# Editing a nanobody against a phage adenine methyltransferase

The target is a site-specific DNA-methyltransferase (adenine-specific) from unclassified Caudoviricetes, possibly just one domain of it.

Target sequence: MVTAQGELRFLGGIMDKLWKIADAMKRAAERDSHAGLYAEREDLASEISRYESWEDEGQRYGEPKPERPTLKSVNDALKFHGYKWNARSGEVVKA

Starting nanobody, numbered sequentially along the chain: EVQLVESGGGVVQPGGSLRLSCVASRIFGSIPVMAWYRQTPGNQRDWLATINSRGKTNYADSVKGRFTVSRDNAKNTVYLQMNSLRPEDTALYYCRDYFNKYWGQGTLVTVSS

Structure prediction before any mutation:
């Protein structure tokens, strides 16, 4: 039982970080009027929300466990658009 | 905020086809991940299919090969093409994005001779 609680805290920490990056992507996309980064942020936010909804209720509808976004997948998307995550500032900046 | 409206339900014979639509009434960007569900009386809603913003799809085994989800981002619309319909496909059909936790009214599909 301790393992299950520890896993929930670990997953919560990762999800919080992914939300922080999604918020920073939105700020950067607005700052730079960057339509591609807007779309990436919306995609990321939707996939995080899909995973959270599945954990809360979606499994009882027969929905398979969705893939969670990873830090690698987010960094790859940022790099594709010429951006990077700056953990010290908490911002998405041009690379 | 996105508000989604289902339409296209109706009465069809077994073996028939219908195309359901899910229209976003307000958009601040692309519609990200969308899913279709159905519900028969006395039962929980069942997940049918998901489509992401890039068009990647996933289907429940019960409908794979018969139903196809697609999207038209220019119209802010997601479709569910239902082919080879059977009486057991009779249900109230819902679309949902994962930002909203509310269910709409749905669109009724009746498959009957």
């Amino acid at each position: 039982m301790v393992t299950a609680q520890g896993e929930l805290r670990f997953l919560g920490g990762i999800m919080d970080k992914l939300w922080k990056i999604a918020d920073a992507m939105k700020r950067a996309a607005e700052r730079d009027s960057h339509a591609g980064l807007y779309a990436e942020r919306e995609d990321l936010a939707s996939e995080i929300s899909r995973y959270e909804s599945w954990e809360d209720e979606g499994q009882r509808y027969g929905e398979p466990k969705p893939e969670r976004p990873t830090l690698k997948s987010v960094n790859d998307a940022l790099k594709f658009h010429g951006y990077k995550w700056n953990a010290r500032s908490g911002e998405v900046v041009k690379a | 905020e996105v508000q989604l409206v289902e339409s296209g339900g109706g009465v069809v014979q077994p073996g028939g086809s219908l195309r359901l639509s899910c229209v976003a009434s307000r958009i601040f960007g692309s519609i990200p991940v969308m899913a279709w569900y159905r519900q028969t009386p006395g039962n929980q809603r069942d997940w049918l299919a998901t489509i992401n913003s890039r068009g990647k799809t996933n289907y429940a085994d019960s409908v794979k090969g018969r139903f196809t989800v697609s999207r038209d981002n220019a119209k802010n619309t997601v479709y569910l093409q239902m082919n080879s319909l059977r009486p057991e496909d009779t249900a109230l059909y819902y679309c949902r994005d994962y930002f909203n936790k509310y269910w709409g009214q749905g669109t009724l599909v009746t498959v009957s001779s």

All structures and binding outcomes here are computational predictions, and none has been measured.

## Step 1: S30R, R54Y and R96K

Predicted affinity after S30R, R54Y and R96K is about unchanged. In CDR2, tyrosine gives up R54's salt bridges to the target's E40 and D43, but the new R30 in CDR1 picks up both. In CDR3, K96 keeps the bridge to target E57. Moving the positive charge may compensate for removing it.

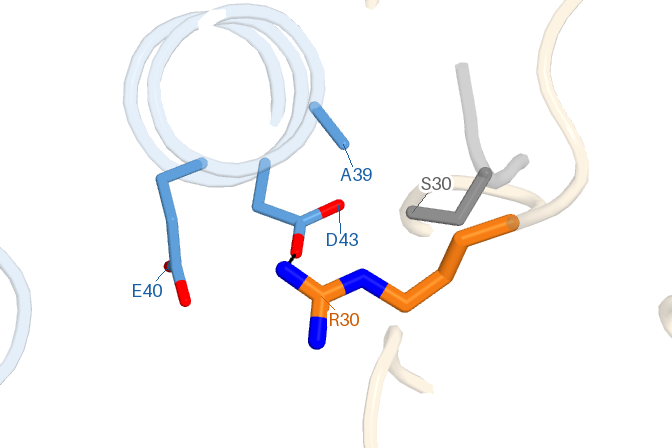
S30R near target A39, E40 and D43, with the old binder laid onto the new pose (old side chain gray, new orange, target residues blue). Dashes in these pictures mark polar contacts in a single prediction; the text counts only contacts that most of the models share.

## Step 2: S30W and F99I

The S30W and F99I pair is classed as affinity-neutral in the model. W30 finds no lasting partner. In CDR3, F99 lies against the target's helical residues A45, S46 and S49, while the smaller isoleucine reaches only S49. A new hydrogen bond from binder N52 to target D43 may help offset this.

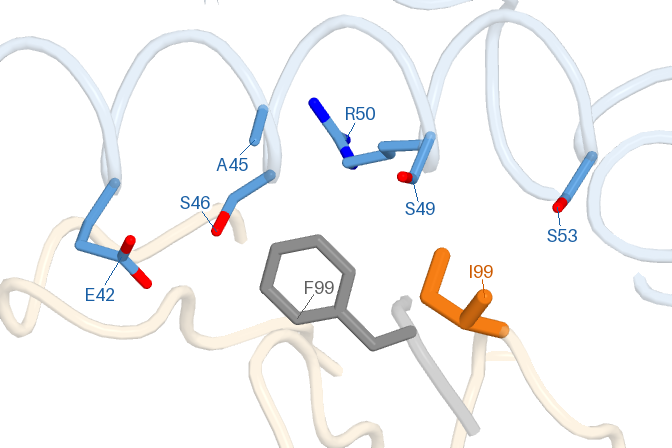
F99I beside target A45, S46 and S49.

## Step 3: T50I and R54D

When T50I and R54D are applied, predicted binding weakens sharply, and no reliable pose emerges. The binder's T50, in CDR2, only grazes the target. R54, however, pairs with target E40 and D43, so aspartate there would plausibly turn attraction into repulsion.

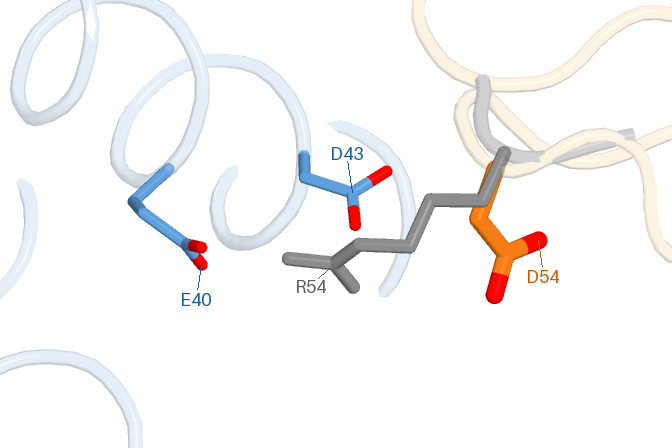
R54D near target E40 and D43, with the variant laid onto the earlier design's pose.

## Step 4: P32G and V33L

Modeled together, P32G and V33L in CDR1 appear to enhance binding. Leucine rests on target S46 and R50 where valine rested on S46 and E47, and its backbone hydrogen bond shifts from S46 to D43. Binder S53 and F99 gain backbone hydrogen bonds to D43 and S46, respectively, and F99 reaches target W19.

Glycine itself makes little contact, but replacing rigid proline may let the loop settle against the helix. Both replacements enter the running best.

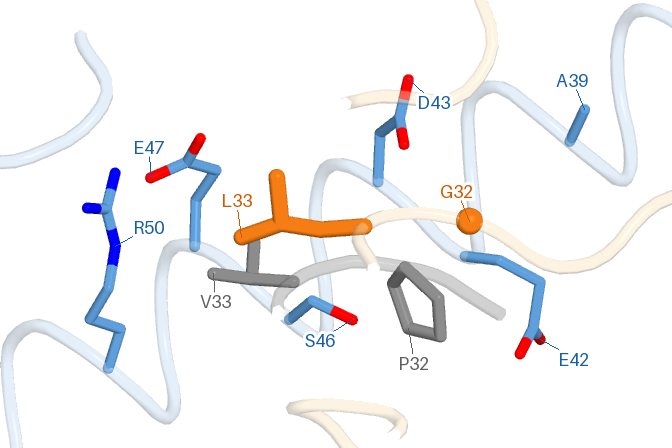
P32G and V33L along target E42, D43, S46, E47 and R50.

## Step 5: G29K and L33M

Carrying G29K and L33M, the modeled complex appears more stable than the running best. Flexible methionine keeps the backbone bond to target D43 and lies on S46 and E47. K29, in CDR1, merely brushes target A35, and binder R26 loses a salt bridge to target E42. These contacts do not clearly explain the gain. Both replacements carry forward.

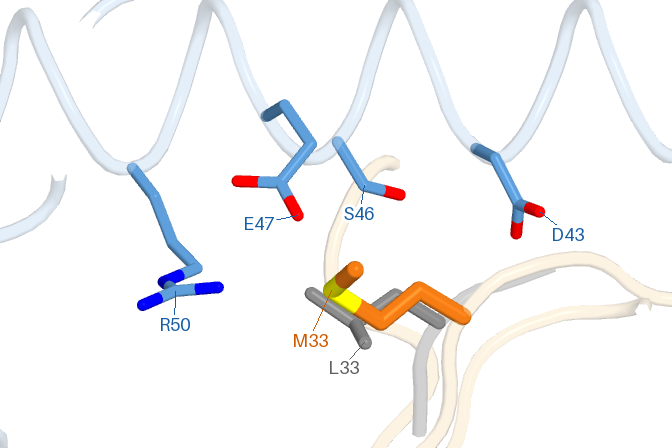
L33M among target D43, S46, E47 and R50.

## Step 6: R54W and N58L

Predicted affinity after R54W and N58L stays about level. Tryptophan trades R54's salt bridge to target E40 and contact with F80 for packing on G36, A39, E40 and H81. Its broad ring may make up for the lost charge. CDR2 position 58 only skims target P64, before and after.

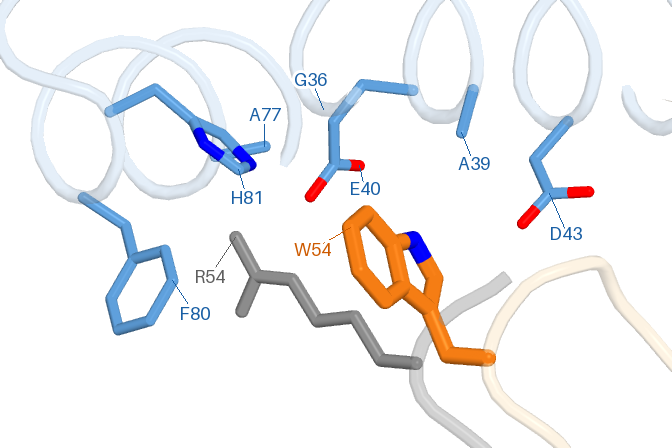
R54W with target G36, A39, E40, F80 and H81.

## Step 7: S53D and K101L

The model classes S53D with K101L as strongly affinity-reducing and cannot place the binder confidently. The binder's S53 hydrogen-bonds to target D43, so aspartate would put two acids side by side. Leucine in CDR3 cannot replace K101's salt bridge to target E57. Either change could be responsible.

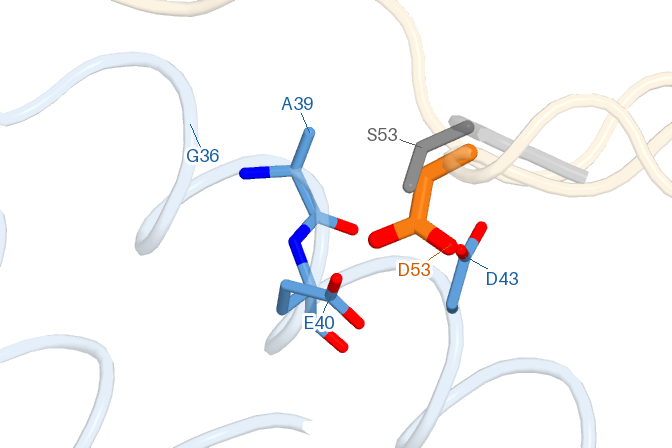
S53D near target A39, E40 and D43, with the variant laid onto the earlier design's pose.

## Step 8: N52H and R54I

With N52H and R54I applied, binding is expected to weaken. In CDR2, histidine sits against target D43 more fully than asparagine does. Isoleucine, though, loses R54's hold on target E40 and F80 without the broad packing that tryptophan offers. The bridge from binder K101 to target E57 also disappears.

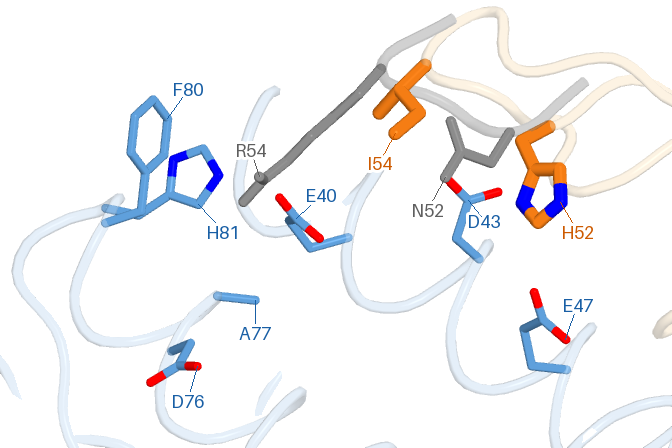
N52H and R54I near target E40, D43 and F80.

## Step 9: S30D and R96Y

S30D and R96Y appear to impair modeled binding severely. S30 hydrogen-bonds to the backbone of target A35 and touches A39, whereas aspartate leans on Y38. Tyrosine loses R96's salt bridge to target E57, which lysine preserved in step 1. Both changes make the binder more negative, probably a poor match for this acidic surface.

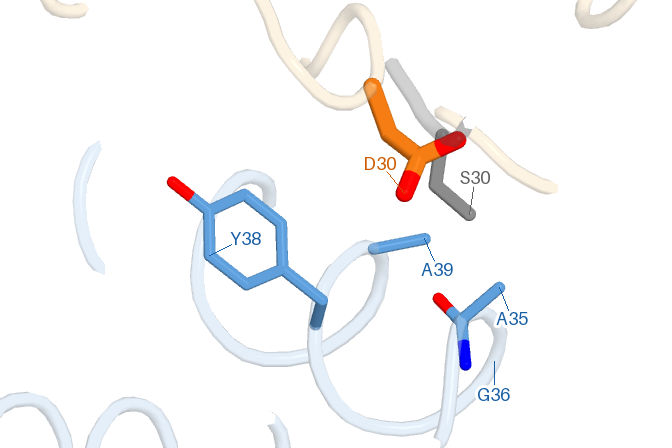
S30D beside target A35, Y38 and A39.

## Step 10: F28S, N100R and K101R

With F28S, N100R and K101R, the predicted complex looks more stable than the running best. In CDR3, R100 turns a glancing contact with target E42 into a salt bridge, despite lying near the like-charged R41. R101 retains the bridge to target E57, and CDR1 position 28 makes no steady contact either way. The extra charge pair is a plausible contributor, though it is not tested alone. All three replacements are kept.

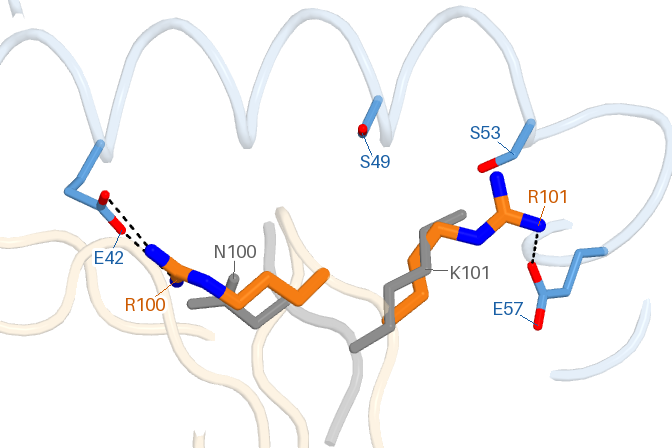
N100R and K101R with target E42, S53 and E57.

## Step 11: G32H and M33H

Predicted affinity after G32H and M33H is greatly reduced. H32 adds a hydrogen bond to target E42 and packs on E42 and S46, while position 33's backbone bond moves from D43 to S46. Binder S53 loses its backbone bond to D43, although other contacts form. The rings may crowd the loop out of its preferred fit.

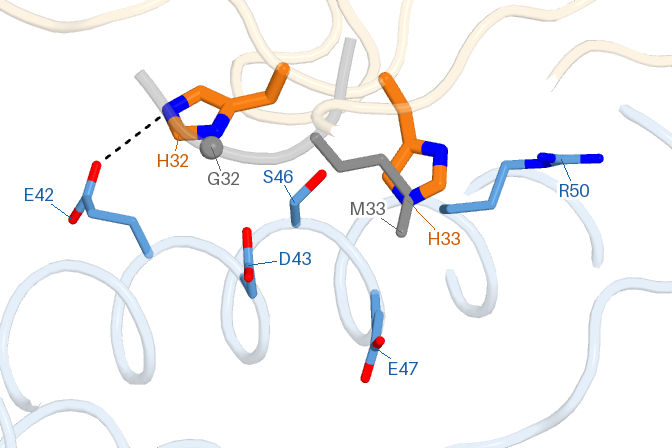
G32H and M33H along target E42, D43, S46 and R50.

## Step 12: K29G and G32A

K29G with G32A is classed as affinity-reducing in the prediction. Removing the lysine gives up most of its contact with target Y38, on which it rests in the running best. Alanine presses on target E42 and D43, which glycine only brushes. Even a methyl group may be unwelcome there, but the lost Y38 contact could also account for the drop.

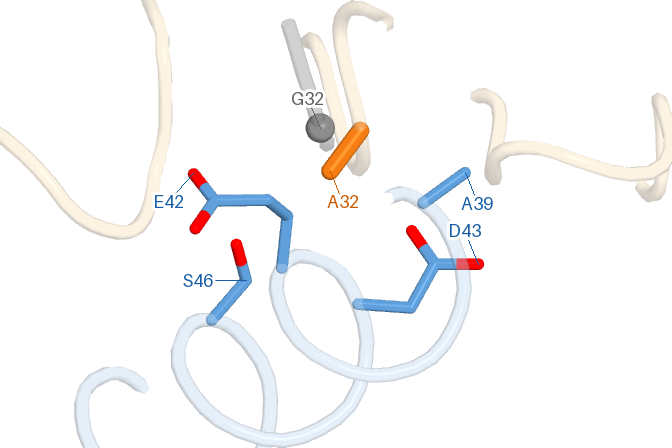
G32A against target E42 and D43.

## Step 13: G32S, R54T and F99M

When G32S, R54T and F99M are applied, binding is predicted to weaken greatly, leaving no trustworthy pose. Serine adds a side chain close to the target helix, and threonine cannot form R54's salt bridge to target E40. Methionine removes the ring that covers target W19, R41, A45 and S46. The three effects cannot be separated.

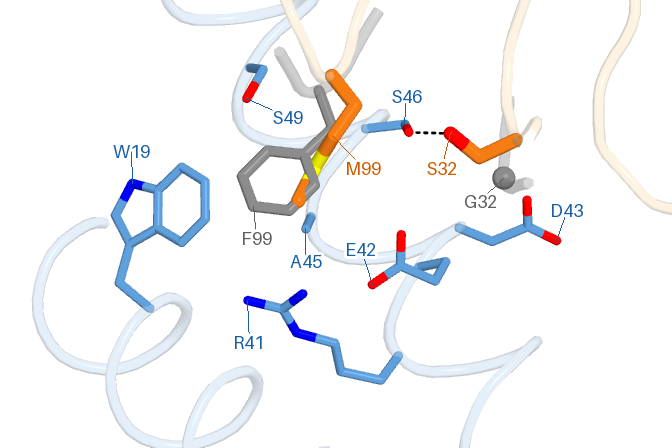
G32S and F99M near target W19, R41, E42, D43, A45 and S46.

## Step 14: G32E, N58G and Y98H

In the model, G32E, N58G and Y98H appear to impair binding heavily, and the pose is uncertain. Glutamate would bring bulk and negative charge next to target E42 and D43. N58 has little contact to lose, while Y98 in CDR3 lies on target S46, R50 and E63 and hydrogen-bonds to E63.

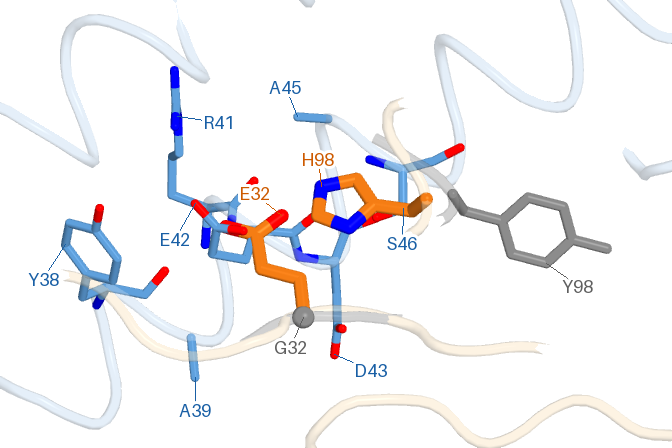
G32E and Y98H near target E42, D43 and S46, with the variant laid onto the earlier design's pose.

## Step 15: S30Y and Y98H

Carrying S30Y and Y98H, the computed complex appears about as stable as the running best. Y30 rests on target A35, which serine only grazes. H98 keeps target S46 and R50 but lets go of E63. That hydrogen bond therefore seems dispensable, which shifts suspicion for step 14 toward G32E.

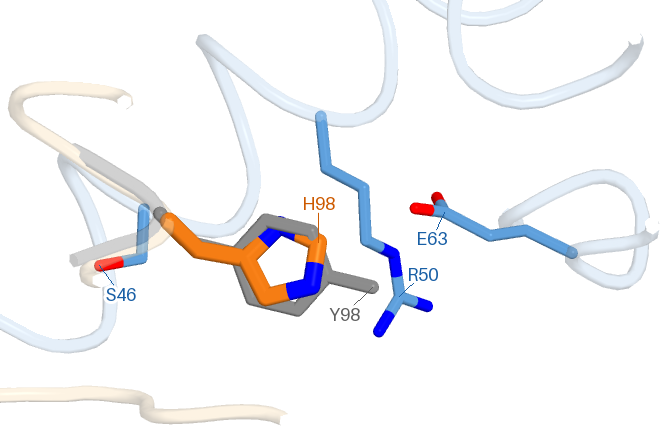
Y98H with target S46, R50 and E63.

## Step 16: N52K and Y98P

Predicted affinity after N52K and Y98P is improved. Lysine keeps asparagine's contact with target D43 and adds a salt bridge to E47, another acid on the same helix. Proline, like histidine, holds target S46 and R50 without E63, and may also stiffen CDR3. Binder S30 and S53 both settle onto target A39. The pair joins the running best.

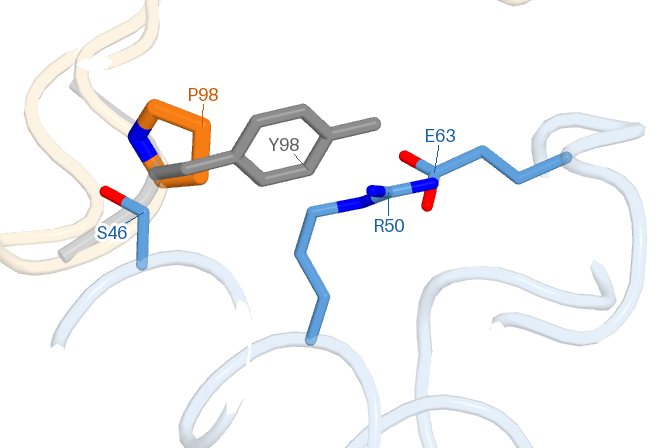
Y98P with target S46, R50 and E63.

## Step 17: K52Y and F99V

The prediction classes K52Y with F99V as strongly affinity-reducing. Tyrosine hydrogen-bonds to target E47 and R50 but gives up the salt bridge. Valine touches only target S49, losing F99's packing on W19, A45 and S46 and its backbone bond to S46. Binder R101 also loses its bridge to target E57. Isoleucine was tolerated in step 2, but that was before F99 reached W19.

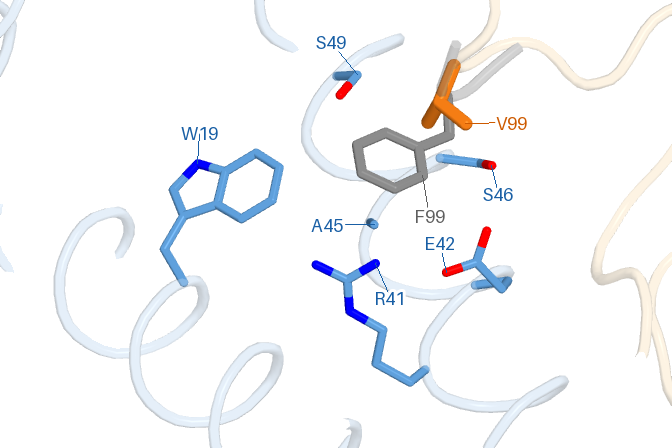
F99V near target W19, A45, S46 and S49.

## Step 18: S30M and R101S

With S30M and R101S applied, predicted binding weakens. Methionine extends position 30's packing from target A39 to A35 as well. Serine loses both R101's salt bridge to target E57 and its hydrogen bond to target S53. The small gain in packing probably cannot cover that loss.

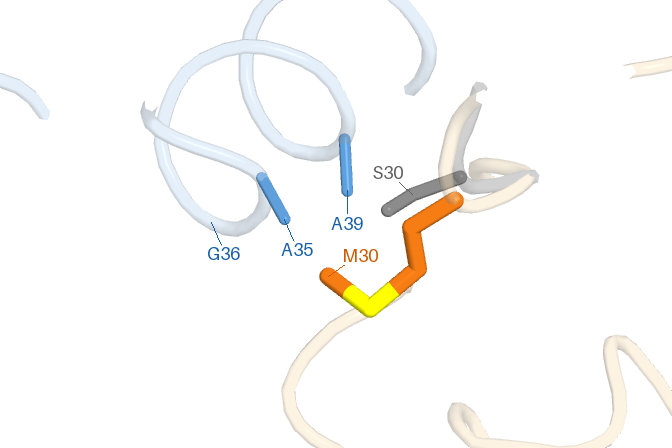
S30M beside target A35, G36 and A39.

## The resulting design

The best design overall comes from step 16 and carries F28S, G29K, P32G, V33M, N52K, Y98P, N100R and K101R. It is predicted to bind far better than the starting nanobody, with a confidently modeled interface.

Final sequence: EVQLVESGGGVVQPGGSLRLSCVASRISKSIGMMAWYRQTPGNQRDWLATIKSRGKTNYADSVKGRFTVSRDNAKNTVYLQMNSLRPEDTALYYCRDPFRRYWGQGTLVTVSS

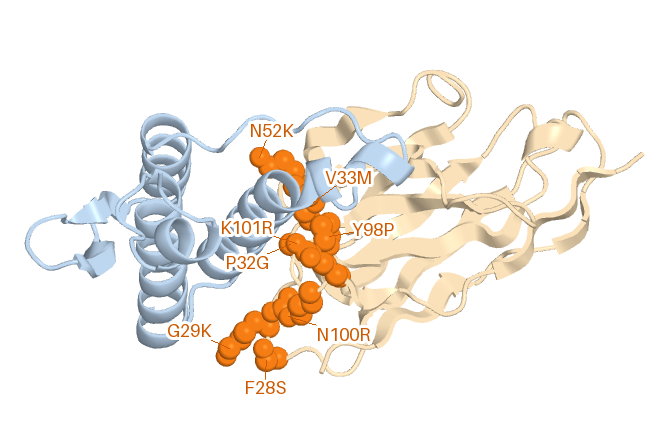
The whole final complex, with the target pale blue, the binder pale orange and side chains that differ from the start as orange spheres.

## What this target wants from a binder

The predictions favor positive charges facing the target's acids: binder K52 at E47, R54 at E40, R100 at E42, and R96 and R101 at E57. Lysine can serve at 96, and aromatic residues at 54 are tolerated in the combinations tried.

Along the target helix, they favor glycine at binder position 32, methionine or leucine at 33, and serine at 53 to hydrogen-bond with D43. Phenylalanine at 99 covers target W19, A45 and S46, while position 98 can pack on S46 and R50 without a tyrosine. The binder's framework residues Y37, R45, W47 and W103 gather around the target's Y61 to P64 stretch, though replacements there are untested.

The patterns to avoid are new acids at binder positions 30, 32, 53 or 54, any side chain at 32, smaller neutral residues at 54, and loss of the positive charge at 96 or 101. Shrinking F99 once it reaches W19 also looks costly. Every step combines replacements, so these preferences are inferences, and the most consistent is to meet this acidic surface with basic side chains.